Mutating a nanobody against peptidyl-prolyl cis-trans isomerase C

The surface that this nanobody covered on peptidyl-prolyl cis-trans isomerase C was built from strands, helices and loops. The strands contributed histidines and leucines, the helices prolines and a phenylalanine, and the loops a mixture of hydrophobic and polar groups. Every structure and outcome described here was computed, and none was measured.

Target sequence: MFKTAAAVHILVKHKEQAEDIIKQLNNGANFGALAKRYSSCPSAKKGGDLGEFKRGQMVPQFDKVAFSGELLVPHLVKTKFGWHVVKVLYRT

Starting nanobody: QLQLVESGGGLVQAGGSMRLSCAASGTISNYWMGWHRQAPGKQRELVAKIYDGITDYDDSVKGRFTISRDNTKNTVYLQMNSLKVEDTAVYYCAAGLPVSNRPEYWGQGTQVTVSS

Residues were numbered sequentially along each chain, without an antibody numbering scheme. Each mutation was made in the best design so far, called the template.

The first design, Y51A in CDR2, was a poorer predicted binder than the starting nanobody. Tyr51 had packed against Phe81 in a target loop, and with alanine the complex could not be modelled confidently. A methyl group probably could not replace the ring's broad contact.

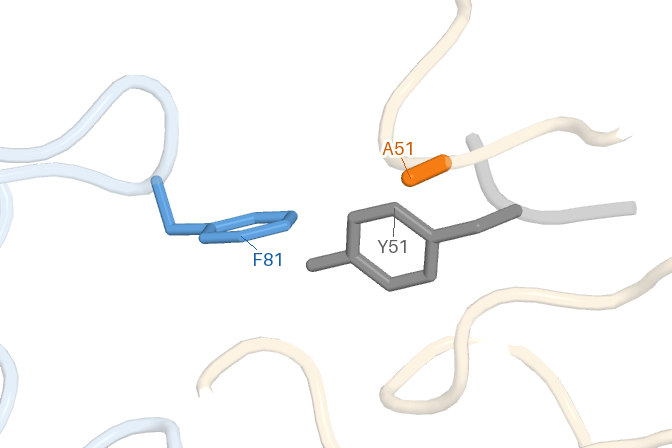
Y51A beside target Phe81, with the old side chain gray, the new one orange and the target's residues blue. Each close-up shows one of several predicted models, with close polar atoms joined by dashes; the discussion ignores those that don't recur across predictions.

S100P, in CDR3, was expected to reduce affinity. Ser100 had hydrogen-bonded to target Gln57 and rested against Met58. Proline lacks the hydroxyl and restricts the backbone, either of which might explain why this design had no reliable placement.

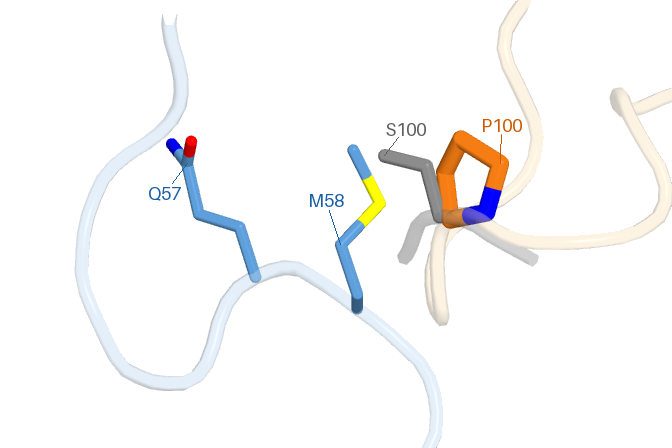
S100P with target Gln57 and Met58.

With V99L, the modelled interface deteriorated. Val99 of CDR3 had packed against target His9, Met58 and Phe81 while its backbone hydrogen-bonded to that of Val59. Leucine's contacts were uncertain, but its extra length may have prevented that close backbone approach.

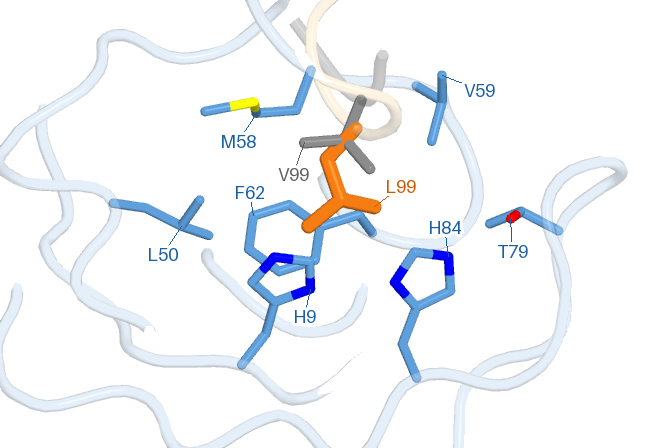
V99L among target residues including His9, Met58 and Val59.

V99Y also scored below the template, and its binding geometry was unresolved. Since both an aliphatic and an aromatic enlargement had fared badly, the space around valine appeared to suit a compact side chain.

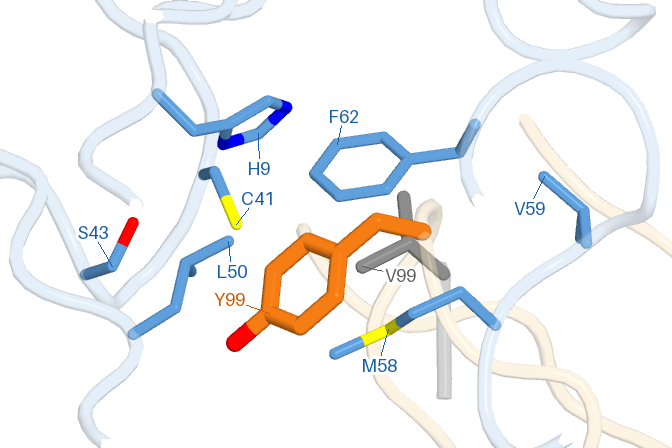
V99Y with target residues including His9, Met58 and Phe62.

Y105E left predicted binding about the same and was not kept. Neither tyrosine nor glutamate at this CDR3 position touched the target consistently, which probably explained the tolerance for such different chemistry.

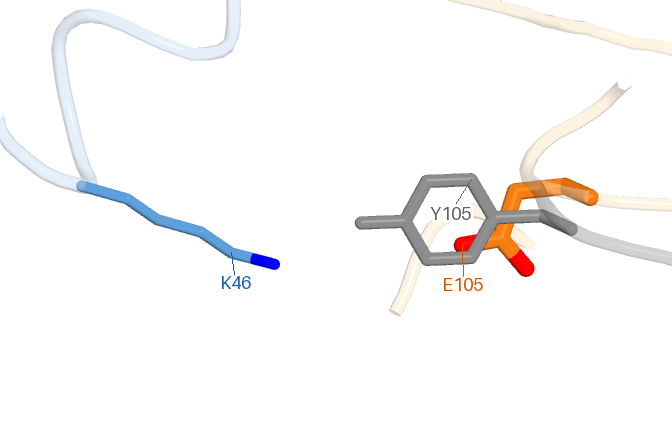
Y105E and target Lys46.

The Y31A design was expected to be a weaker binder. Tyr31 in CDR1 had lain against Pro42 of a target helix. Aromatic rings pack well on proline, and losing this pairing may have been why no dependable complex emerged.

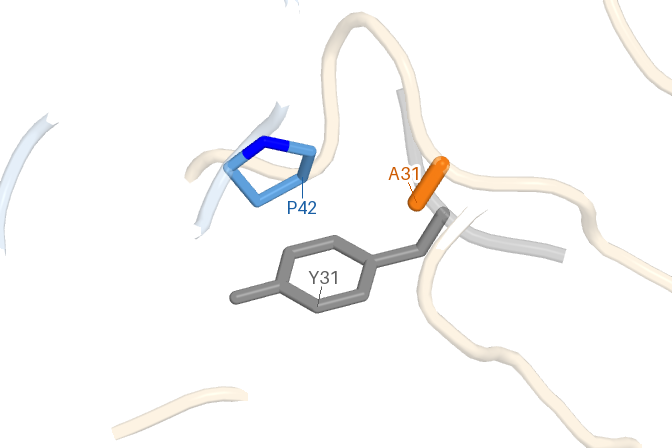
Y31A beside target Pro42.

L97R, in CDR3, was expected to enhance affinity, and this design became the template. Arginine retained leucine's packing on target Cys41 and Pro42 and also reached Leu50. No salt bridge appeared, so its length may have mattered more than its charge. Elsewhere, binder Trp32 gained packing on target Phe81, as did binder Pro98 on Cys41 and Pro42. In exchange, binder Ser100 lost its packing on target Met58, and binder Asn101 and Arg102 lost theirs on Gln57. One mutation had thus redistributed contacts across the interface.

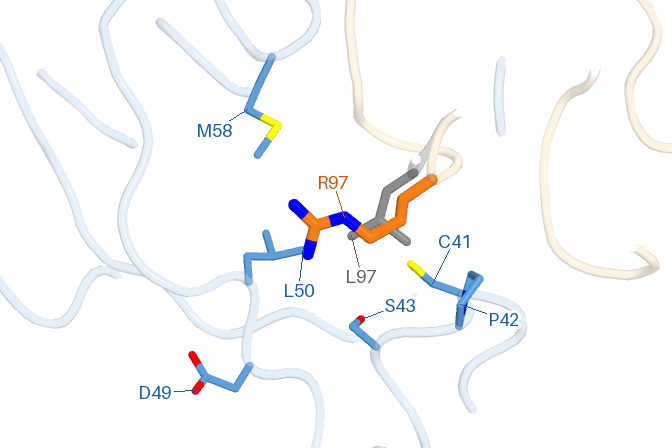
L97R with target residues including Cys41, Pro42 and Leu50.

R102K scored far below the new template. Arg102 in CDR3 had only grazed target Arg55, Gln57 and the intervening Gly56, yet the lysine design could not be placed with confidence. The charge was conserved, and such faint contacts did not explain the size of the loss.

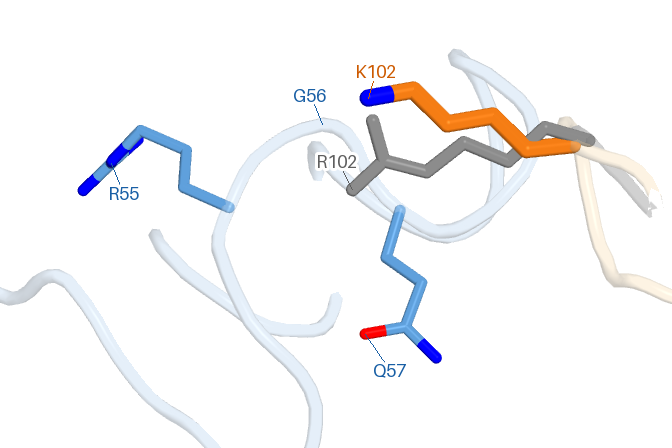
R102K near target Arg55, Gly56 and Gln57.

S100G gave a much poorer predicted binder. In this template, Ser100 made only glancing contact with target Gln57, Met58, Val59 and Phe81. Glycine left the binding mode uncertain, perhaps because its flexibility loosened CDR3 next to the closely fitted Val99.

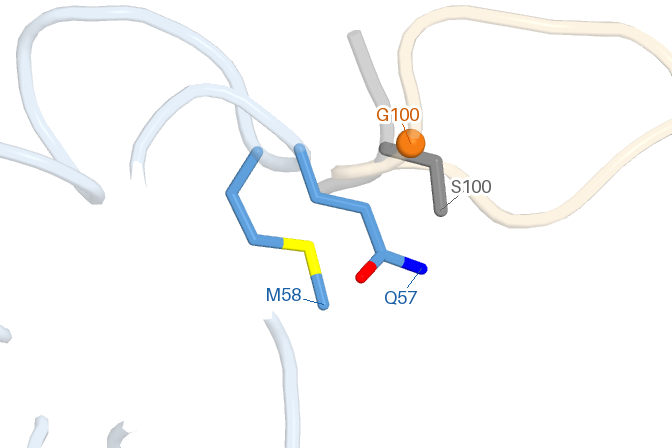
S100G with target Gln57 and Met58.

W32L, in CDR1, was expected to reduce affinity. Trp32 had packed on target Phe81, whereas the leucine design yielded no trustworthy arrangement. Hydrophobic character alone seemed insufficient at this position.

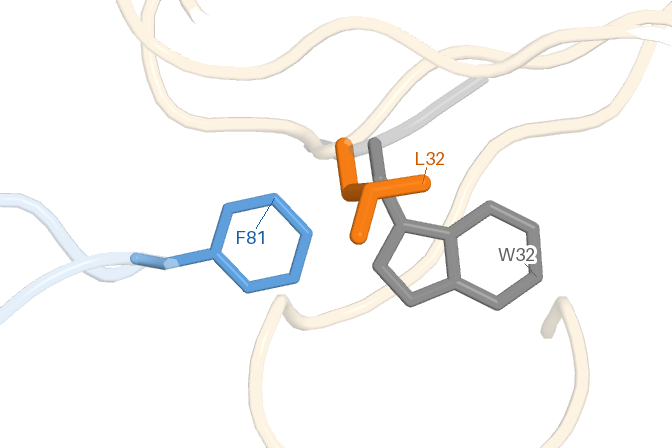
W32L beside target Phe81.

After Y31N, the modelled interface deteriorated sharply. The tyrosine that had covered target Pro42 was gone, and the nanobody's position became doubtful. Like alanine before it, the small polar amide apparently could not stand in for an aromatic face.

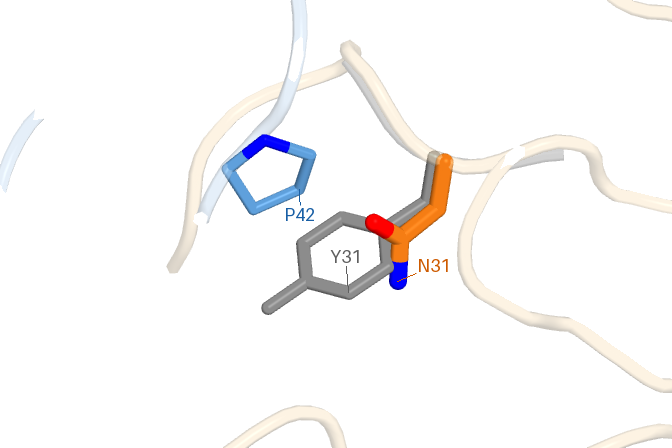
Y31N beside target Pro42.

S100T produced a far better predicted binder and was carried forward with L97R. Threonine brushed the same target residues as serine, namely Gln57, Met58, Val59 and Phe81, so the contacts did not account for the gain. One possibility was that its branched side chain steadied the loop while preserving the hydroxyl that both proline and glycine lacked.

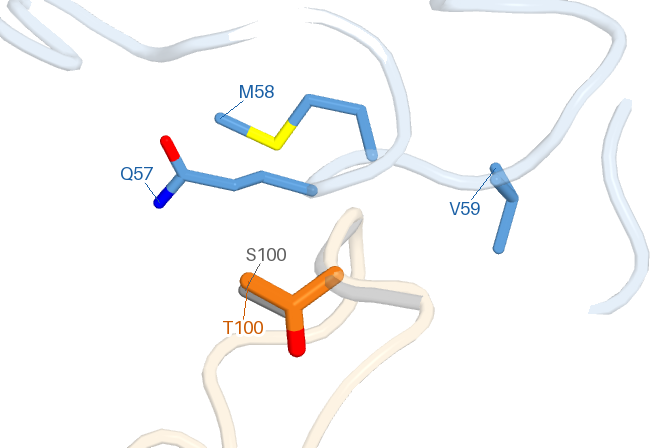
S100T with target Gln57, Met58 and Val59.

P98L was expected to be a much weaker binder than this template. Pro98 in CDR3 had nestled among target Leu11, Cys41, Pro42 and Phe81, linking different parts of the site. No reliable structure showed what leucine did instead, but it probably added unwelcome bulk while removing proline's restraint on the backbone.

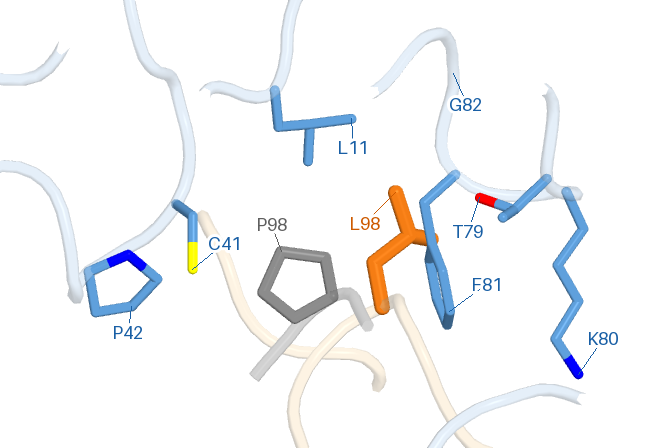
P98L laid onto the template's pose, with target residues including Leu11, Cys41, Pro42 and Phe81.

N30I, in CDR1, scored far below the template. Both asparagine and isoleucine packed on target Pro42, leaving no lost contact to explain the result. Asn30 had hydrogen-bonded to the backbone of target Ser40 in the starting complex, which hinted that a polar side chain suited this spot.

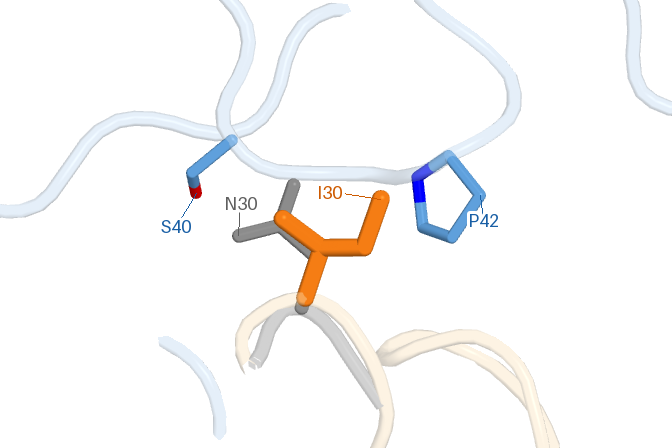
N30I near target Ser40 and Pro42.

R97W scored about level with the template, so arginine stayed. Arg97 now packed on target Cys41 and Pro42, and tryptophan extended this to Ser43 and Leu50. Binder Asn30 gained packing on target Ser40, and binder Thr100 a hydrogen bond to the Gln57 backbone. Binder Asn101 formed a hydrogen bond to target Lys80 but gave up its backbone bond with Gln57 and its packing on Met58 and Val59. The gains and losses plausibly cancelled.

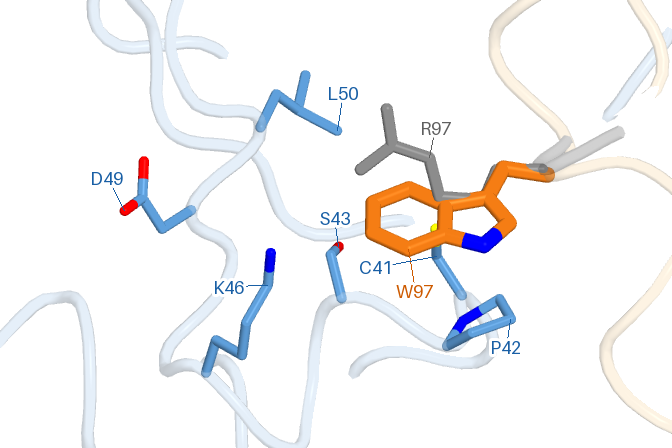
R97W among target residues including Cys41, Pro42, Ser43 and Leu50.

With W32E, the modelled interface improved, and the mutation was kept. Glutamate packed on target Phe81 as tryptophan had, while binder Asn30 gained packing on target Ser40 and binder Asn101 a hydrogen bond to the backbone of target Gly56. Binder Lys49 lay close to target Lys80 in this complex, and an acidic residue might have eased their repulsion in a way that leucine could not. This remained an inference, since no salt bridge was seen.

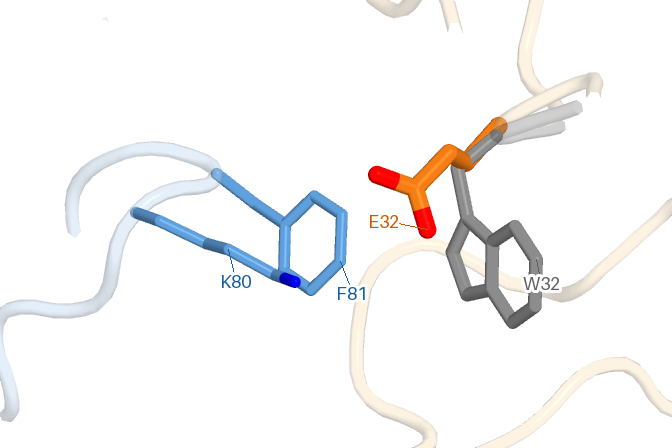
W32E with target Lys80 and Phe81.

The best design overall was W32E+L97R+S100T, a far better predicted binder than the starting nanobody, with a confidently modelled interface.

Final nanobody: QLQLVESGGGLVQAGGSMRLSCAASGTISNYEMGWHRQAPGKQRELVAKIYDGITDYDDSVKGRFTISRDNTKNTVYLQMNSLKVEDTAVYYCAAGRPVTNRPEYWGQGTQVTVSS

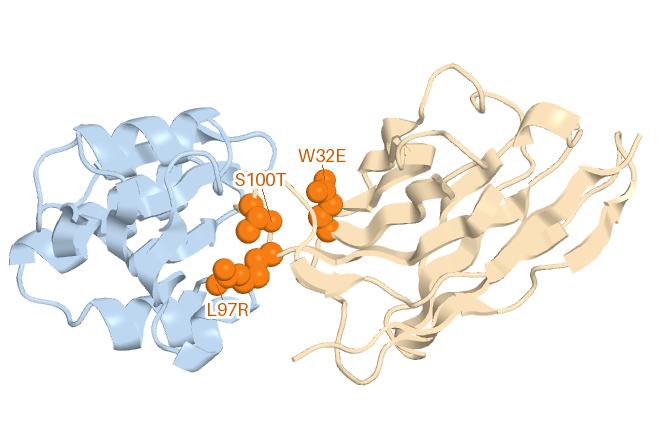
The final complex, with the target pale blue, the nanobody pale orange and the side chains of W32E+L97R+S100T as orange spheres.

The predictions favored an interface centered on a compact CDR3 pair. Binder Pro98 fitted against target Leu11, Cys41, Pro42 and Phe81, and binder Val99 against target His9, Met58, Phe62 and His84. Hydrogen bonds from binder Val99 and Asn101 tied the loop to the target backbone at Val59, Gln57 and Gly56. On either side of the pair, the models preferred a large residue at position 97, where arginine and tryptophan did about equally well, and threonine at position 100. Around this core, they favored binder Asn30 and an aromatic Tyr31 against target Pro42, with binder Tyr51 and an acidic Glu32 against target Phe81.

The predictions argued against enlarging binder positions 98 or 99, shrinking Tyr31 or Tyr51, putting glycine or proline at 100, or introducing isoleucine at 30 or leucine at 32. They also favored keeping Arg102 over lysine, a reminder that a residue with little target contact was not necessarily free to change.